Target, an acyl carrier protein from Actinomycetes: MNQAVNQVVISDKVVAVIAGMFETSPDLLEWDMRLVDDLGLDSTSALELLMRIEDETGIEFDDDTLEQRHFETVGSLVGYTLDQLKG

Starting design, a 90-residue minibinder: SSRRLRRRLRRLLIAFRALFFIYVERYRRRLRRRGGGGEEEEELDELVEEFLEELDRFERELDENPPSEDEELEDRMIKAMDRFMEVLLQ

Backbone model:
Amino acid sequence: MNQAVNQVVISDKVVAVIAGMFETSPDLLEWDMRLVDDLGLDSTSALELLMRIEDETGIEFDDDTLEQRHFETVGSLVGYTLDQLKG
Amino acid sequence: SSRRLRRRLRRLLIAFRALFFIYVERYRRRLRRRGGGGEEEEELDELVEEFLEELDRFERELDENPPSEDEELEDRMIKAMDRFMEVLLQ
């Protein structure tokens, strides 16, 4: 129960960070939106995005686990963040 | 501090490696829509090889260079990334 509530809070924070970075509303982001093709992510904004997610969630990412697949969609990045949480 | 900068540089390389092939695939789609031929595909393959060599060089420099050189290394990494992206975003 506490795990499920925490996962929702973390997911909402990640979505809010993405929305803020790309100047859109969290309500308009869909899980299957592509970070590069639909939202315009590039390498330097990816660095900023990861940093802001860590700041907002308190999670420290293990950089060695980051792969191309984690940057494909909004849902992929949320899933990666949740995986880093359970550590 | 130099520890934070070095961690940031490793993360930048990992992010750029991860995103580069997404950009390459976008560029290949544009080439195919234009009716691009084998010469343009070969030039793209050479760009990919050059990119991977440049990444390997940056990774070695991060491993071998003292932290005092990390700010200059960051500038060179960003400029190299800009050069590769300029080609791929045409």
């Amino acid at each position: 129960m506490n795990q499920a509530v925490n996962q929702v809070v973390i997911s909402d924070k990640v979505v809010a960070v993405i929305a803020g970075m790309f100047e859109t509303s969290p309500d308009l982001l869909e899980w299957d939106m592509r970070l590069v093709d639909d939202l315009g992510l590039d390498s330097t904004s990816a660095l900023e995005l990861l940093m802001r997610i860590e700041d907002e969630t308190g999670i420290e990412f293990d950089d060695d686990t980051l792969e191309q697949r984690h940057f494909e969609t909004v849902g992929s990045l949320v899933g990666y963040t949740l995986d880093q949480l359970k550590g | 501090s130099s520890r934070r900068l070095r961690r940031r540089l490793r993360r930048l390389l990992i992010a750029f490696r991860a995103l580069f092939f997404i950009y390459v695939e976008r560029y290949r789609r544009r080439l195919r829509r234009r009716g691009g031929g084998g010469e343009e595909e070969e030039e793209l393959d050479e760009l990919v090889e050059e990119f991977l060599e440049e990444l390997d060089r940056f990774e070695r420099e991060l491993d071998e260079n003292p932290p005092s050189e990390d700010e200059e290394l960051e500038d060179r990494m960003i400029k190299a990334m800009d050069r590769f992206m300029e080609v791929l975003l045409q």

The site had a hydrophobic middle, including the target's L47, L50, L66 and F71, bordered by acidic residues such as D37, E54 and D63. The binder laid its first helix across it. The binder's R7 and R11 paired with the target's E54, R11 also reached D63, and farther along R26 paired with the target's D37. In between ran the binder's nonpolar L12, I14, F16, A18, L19 and I22.

Nothing here was measured: every structure and outcome is a prediction. Each trial made substitutions in the current lead, the best design up to that point, and was compared with it.

Trial 1 made I14A + L19F in the starting design, and predicted binding was reduced. The binder's I14 had rested against the target's D63 and L66, and L19 against the target's D42, S43 and F71. With one side chain shortened and the other enlarged, the binder could not be placed reliably, leaving no new contacts to interpret.

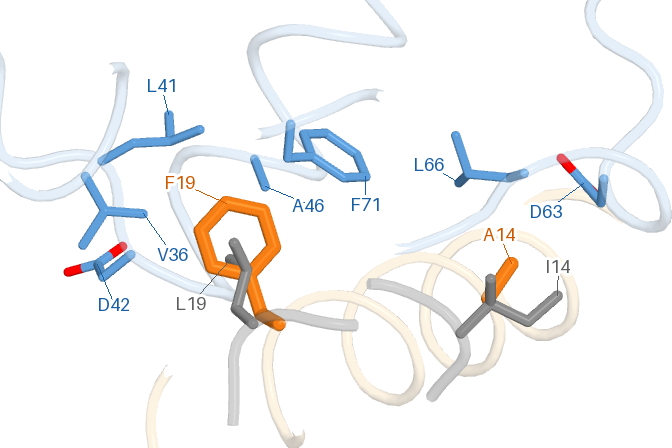
I14A + L19F, with old side chains in gray, new ones in orange, and target residues including D42, D63, L66 and F71 in blue. Dashes in these pictures mark polar contacts in a single prediction; the text follows the consensus of the predictions, so the two can differ.

In trial 2, L19N weakened the modelled interaction. Asparagine is close to leucine in size but ends in a polar amide, probably a poor partner for the ring of the target's F71. That remained an inference, since the variant gave no dependable complex.

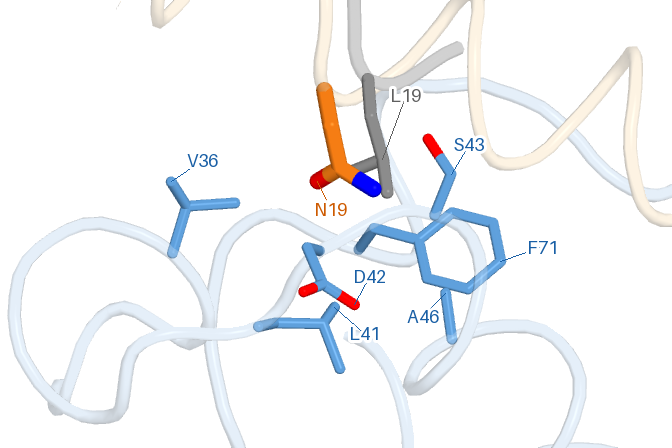
L19N beside the target's V36, L41, D42, S43, A46 and F71.

Trial 3, L13A + L19F, was predicted to bind worse. The binder's L13 had no consistent contact with the target, whereas L19 lay in the interface, where a rigid ring may have been hard to accommodate. The binding arrangement became uncertain, and the two effects could not be separated.

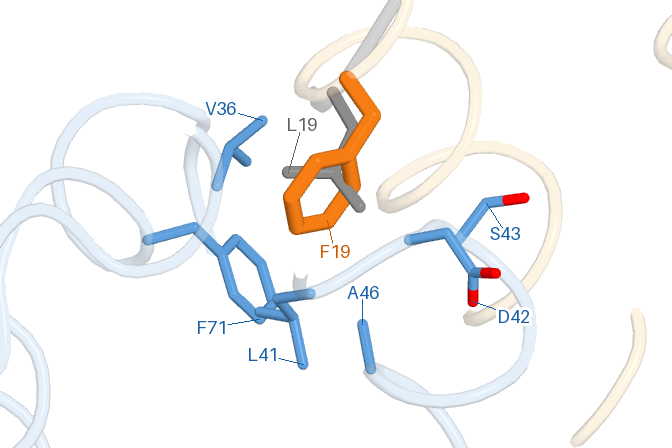
L19F among the target's V36, L41, D42, S43, A46 and F71.

Trial 4 introduced R11Y + M81E, and predicted affinity increased. R11 had formed salt bridges with the target's E54 and D63 while lying across L47 and L50. Tyrosine gave up those charge pairs but settled against the target's L50, M51 and F61 and hydrogen-bonded to E54. A ring tipped with a hydroxyl plausibly suited this greasy patch with its acidic edge.

On the binder's third helix, E81 made a hydrogen bond to the target's S43, where methionine had had no lasting contact. The binder's R4 also picked up the target's M51 and D55. Neither substitution was tested alone, and both went forward in the current lead.

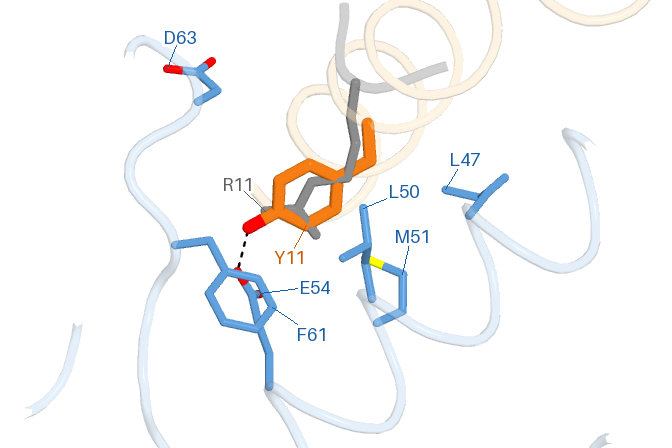
R11Y with the target's L47, L50, M51, E54, F61 and D63.

With Y11H in trial 5, the modelled interaction got much weaker. No trustworthy placement emerged. Histidine is also aromatic and can hydrogen-bond, but being shorter and more polar, it probably could not both cover the target's L50, M51 and F61 and reach E54 as tyrosine had.

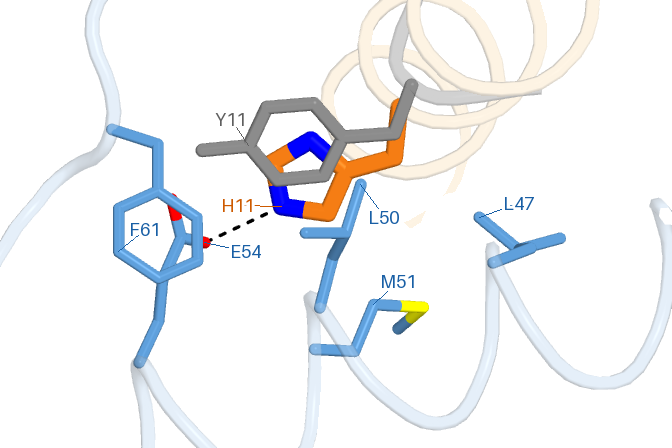
Y11H facing the target's L47, L50, M51, E54 and F61.

Trial 6, R4E + F16W, was expected to reduce affinity greatly. R4 had leaned on the target's M51 and paired with D55, so glutamate would bring like charges together. Tryptophan meanwhile added bulk where F16 had met the target's S43. Either could have hurt, and the complex was too uncertain to show which.

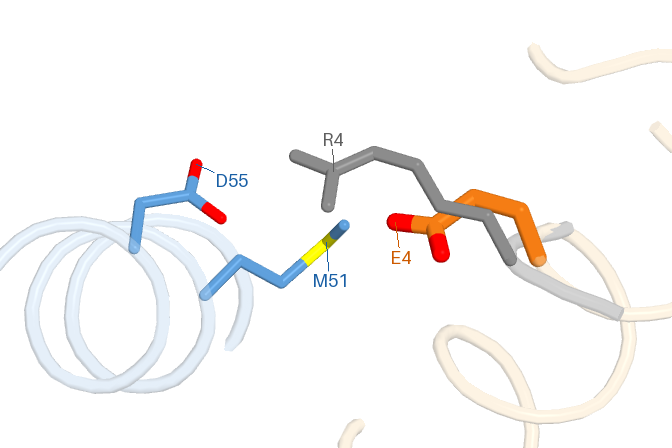
R4E near the target's M51 and D55.

In trial 7, R10A sharply decreased predicted affinity. In the current lead, R10 formed a salt bridge with the target's D63, which position 11 no longer engaged. Alanine removed both charge and reach, and the binder lost any well-defined position, suggesting that this long, basic side chain helped anchor the helix.

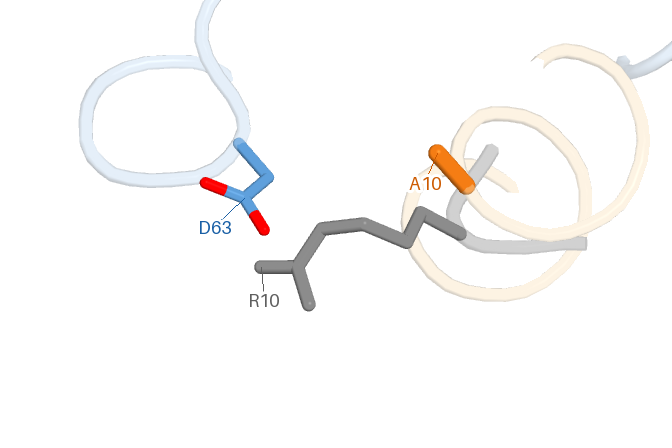
R10A opposite the target's D63.

Trial 8 combined R10Q + R26Y and was predicted to bind far worse. The two arginines had paired with the target's D63 and D37, respectively. Glutamine and tyrosine can donate hydrogen bonds but carry no positive charge, so lost attraction was a likely cause, though there was no reliable structure to check.

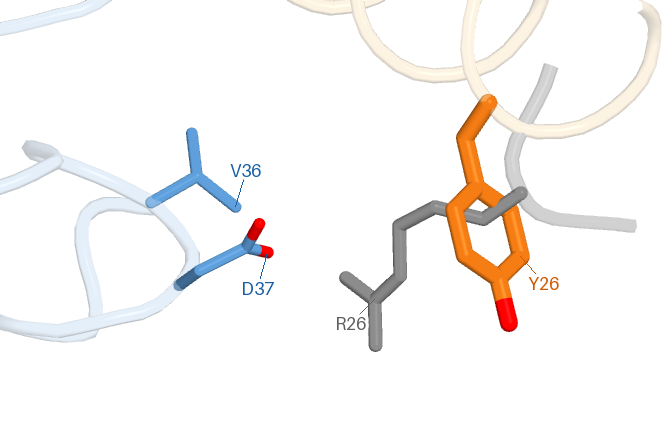
R26Y alongside the target's V36 and D37.

Predicted binding was also greatly reduced in trial 9, R8Y + E81W. R8 had lain against the target's L47, a reminder that arginine can provide packing as well as charge, and E81 had hydrogen-bonded to the target's S43. Large rings may have crowded either spot, but where this variant sat was unresolved.

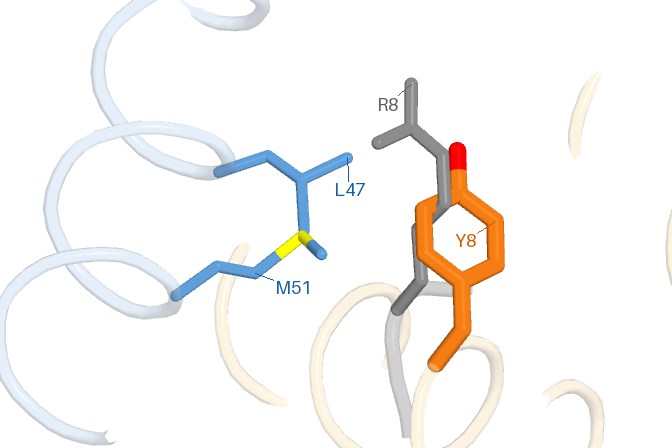
R8Y next to the target's L47 and M51.

Trial 10 made R7K + E81L, and predicted affinity decreased. Lysine preserved the salt bridges from position 7 to the target's E54 and E60, while leucine lost the hydrogen bond to the target's S43. The binder's A15 and L19 gained contact with the target's A46, and A18 parted from the target's Q68. The missing hydrogen bond was a plausible cost, although lysine could also have contributed.

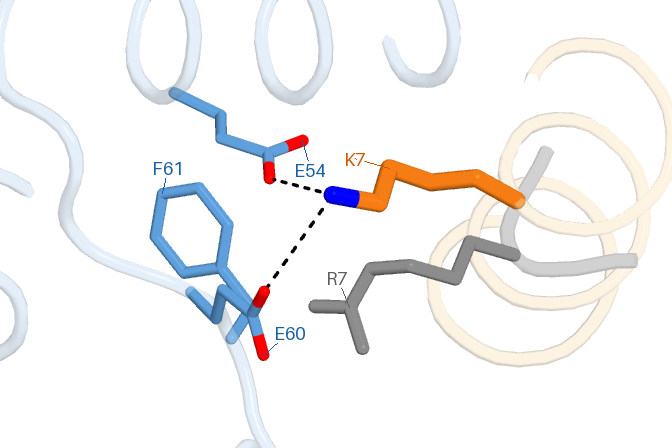
R7K with the target's E54, E60 and F61.

A15V, in trial 11, was expected to enhance affinity. Alanine had touched only the target's S43; valine kept that contact and extended to A46 and F71. Valine is generally less comfortable in a helix than alanine, but here its extra methyl groups apparently filled spare room against a nonpolar surface. V15 joined Y11 and E81 in the current lead.

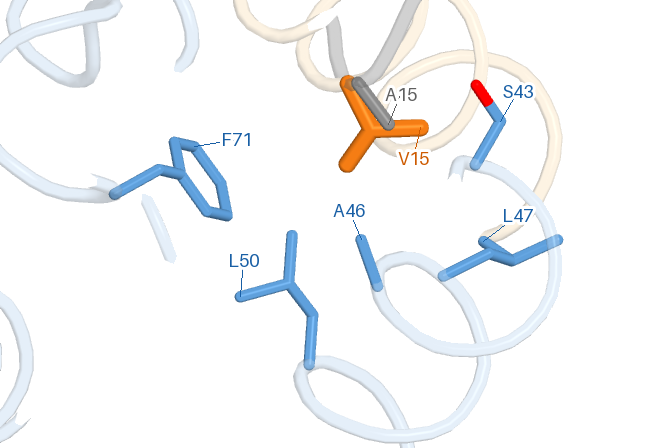
A15V amid the target's S43, A46, L47, L50 and F71.

Trial 12, A18H + L19T, made the modelled interaction much weaker. A18 had fitted against the target's Q68 and F71. Histidine instead met E67 and Q68, hydrogen-bonding to the backbone of Q68. Threonine exchanged leucine's packing against the target's D42 and S43 for a hydrogen bond to S43. The new bonds seemingly failed to repay the lost packing, perhaps because polar groups must shed water to enter an interface.

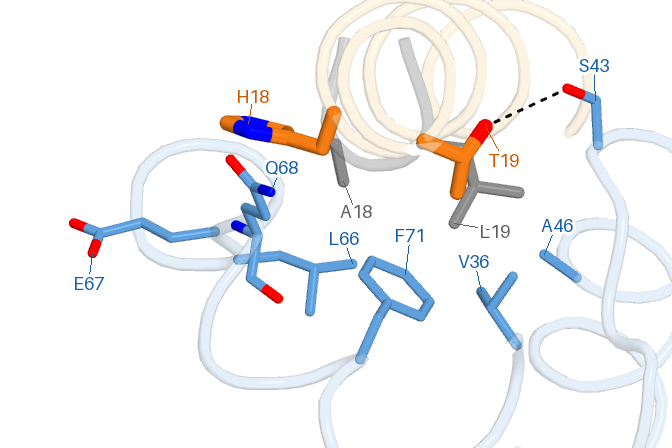
A18H + L19T with target residues including S43, E67, Q68 and F71.

In trial 13, I14V left predicted binding essentially unchanged. Valine retained contact with the target's D63 and L66 but no longer reached F71, while the binder's R10 came to rest against the target's D63. Position 14 appeared to tolerate a little trimming, but with no gain, the current lead kept isoleucine.

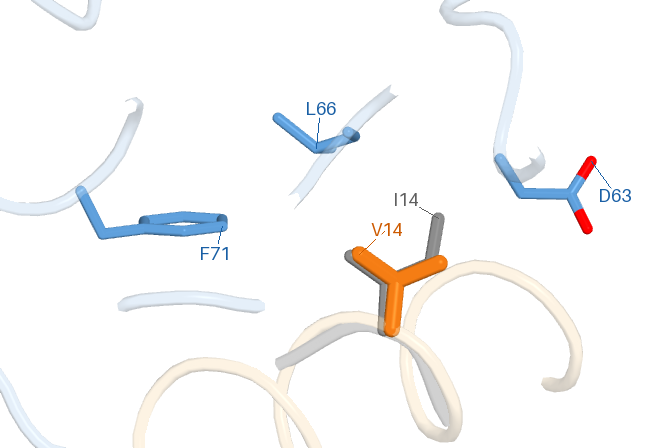
I14V beside the target's D63, L66 and F71.

Trial 14 tested R7H + E81A, and predicted affinity fell steeply. R7 had formed salt bridges with the target's E54 and E60, whereas the shorter, mostly neutral histidine touched and hydrogen-bonded to E54 alone. Alanine could not maintain the bond to the target's S43. The binder's R4 also slipped off the target's M51. A new contact between the binder's F21 and the target's Q68 apparently did little to offset these losses.

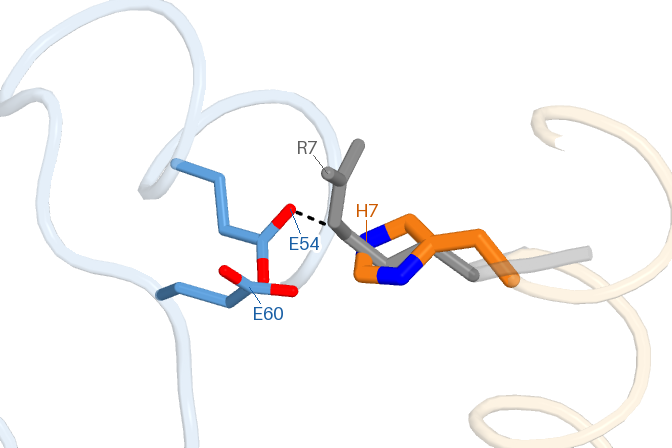
R7H opposite the target's E54 and E60.

R8L + E81S, in trial 15, was predicted to bind far worse. R8 had stretched over the target's L47 and M51, which might seem natural partners for leucine. But leucine lacks arginine's length and its attraction to an acidic protein, and serine may have been too short to reach the target's S43. Without a credible complex, both explanations stayed tentative.

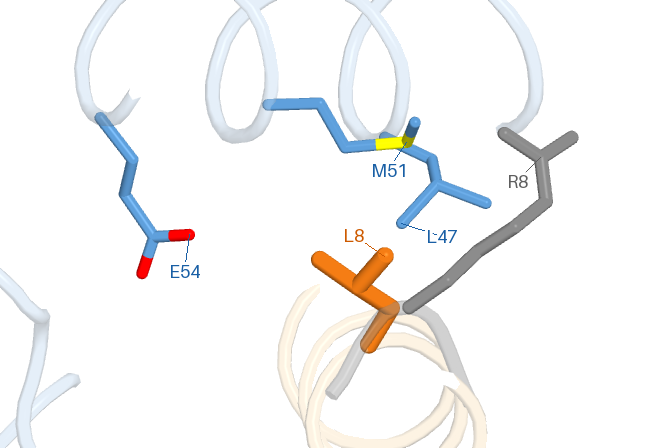
R8L near the target's L47, M51 and E54.

Trial 16 made F16L + R26Q, which reduced predicted binding. Leucine only grazed the target's S43, where phenylalanine had packed, and glutamine replaced the salt bridge to the target's D37 with a hydrogen bond. Contacts shifted elsewhere too: the binder's R10, I22 and M77 gained packing against the target's D63, F71 and L47, respectively, while the binder's R4 lost the target's D55 and L12 lost the target's L47. Giving up charge pairs at both ends of the helix may have outweighed the gains.

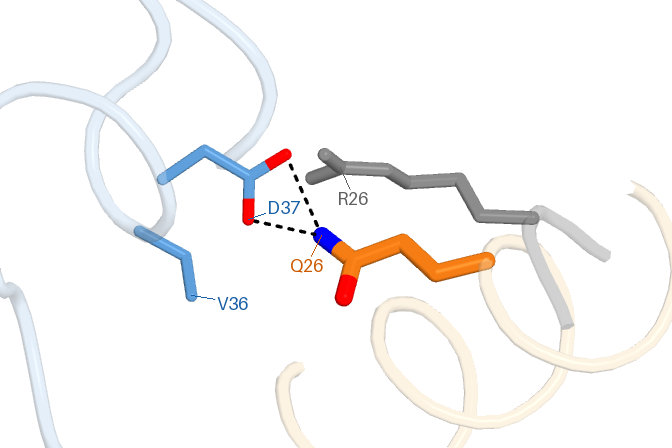
R26Q by the target's V36 and D37, with the old binder superimposed on the new pose.

Trial 17 applied I14A + L19F to the current lead, and the modelled interaction got stronger. L19 had been touching the target's D42 and S43; phenylalanine kept both and spread to V36, L41, A46 and F71. Alanine at 14 stayed against the target's D63 and L66 but released F71. The binder's F16 and I22 lost their contacts with the target's S43 and V36, and Y23 lost its hydrogen bond to the backbone of the target's L41. The ring's broad packing may have more than compensated, and both substitutions were carried forward.

The same pair had reduced predicted binding in trial 1. Since then the binder had acquired Y11, V15 and E81, which perhaps seated the helix so that the ring could fit. The value of these substitutions depended on the sequence around them.

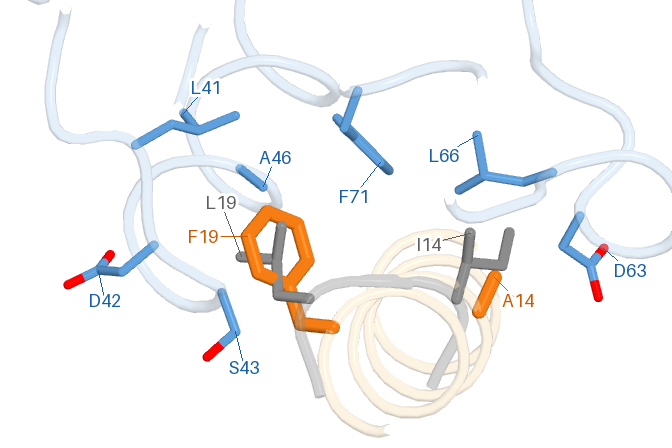
I14A + L19F with the target's L41, D42, S43, A46, D63, L66 and F71.

In trial 18, F21N + E25D decreased predicted affinity. The binder's position 21 only brushed the target's Q68 before and after, and position 25 had no persistent partner in either form. The contacts did not explain the result.

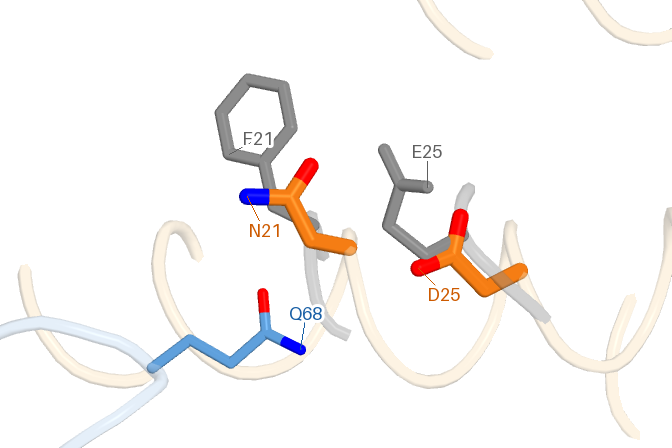
F21N + E25D with the target's Q68.

Trial 19 made F21N alone, and it too was predicted to bind worse. Contact with the target's Q68 remained marginal. The binder's A18 gained contact with the target's E67 and Y23 hydrogen-bonded to the backbone of the target's S43, but the binder's E59 came near the target's similarly charged D64. That repulsion appeared only here; asparagine's low preference for helices was a possible cause common to both F21N variants.

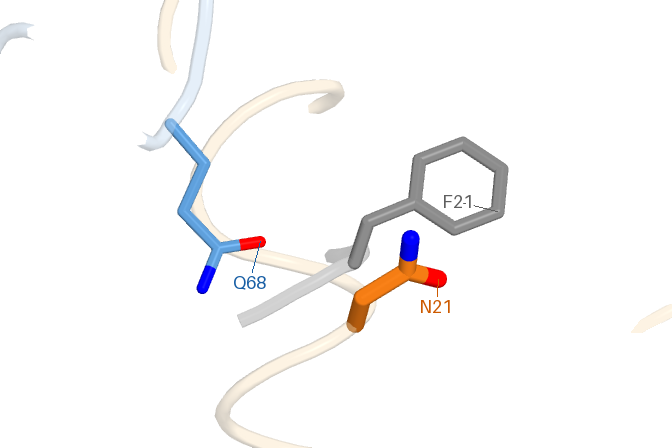
F21N alone, with the target's Q68.

The best design overall came from trial 17. It carried R11Y + I14A + A15V + L19F + M81E, had a confidently modelled interface, and was predicted to bind far better than the starting design.

Final design: SSRRLRRRLRYLLAVFRAFFFIYVERYRRRLRRRGGGGEEEEELDELVEEFLEELDRFERELDENPPSEDEELEDRMIKAEDRFMEVLLQ

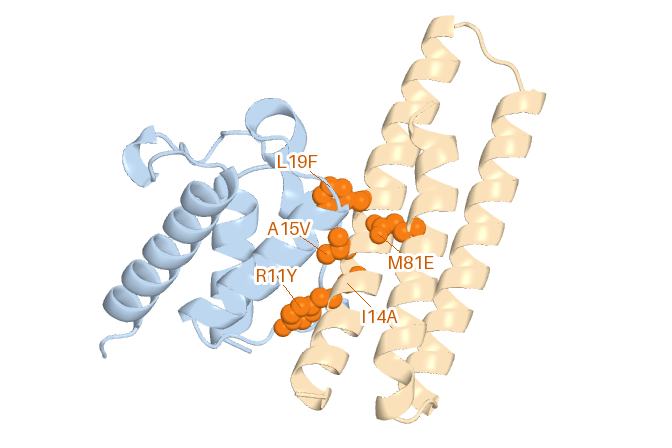
The final complex, with the target in pale blue, the binder in pale orange, and side chains that differ from the start as orange spheres.

Against this target, the predictions favored a helix with a closely fitted nonpolar center. Binder position 11 suited tyrosine, covering the target's L50, M51 and F61 while hydrogen-bonding to E54. Position 15 suited valine against the target's S43 and A46. Phenylalanine at 19 spanned the target's surface from V36 to F71, but was favored only alongside alanine at 14 and the earlier accepted substitutions. Position 18 stayed small beside the target's Q68 and F71.

Around that center, the predictions favored arginines facing the target's acids: binder R4 at D55, R7 at E54 and E60, R10 at D63, and R26 at D37. The binder's R8 covered the target's L47 and M51, and E81 hydrogen-bonded to the target's S43. Of these, only R10 was tested alone, so the case for the others was less direct.

The changes to avoid, on these predictions, were neutralizing or reversing those arginines, putting histidine at 11, bringing polar side chains into the region of 18 and 19, and placing asparagine at 21, even though that position hardly met the target.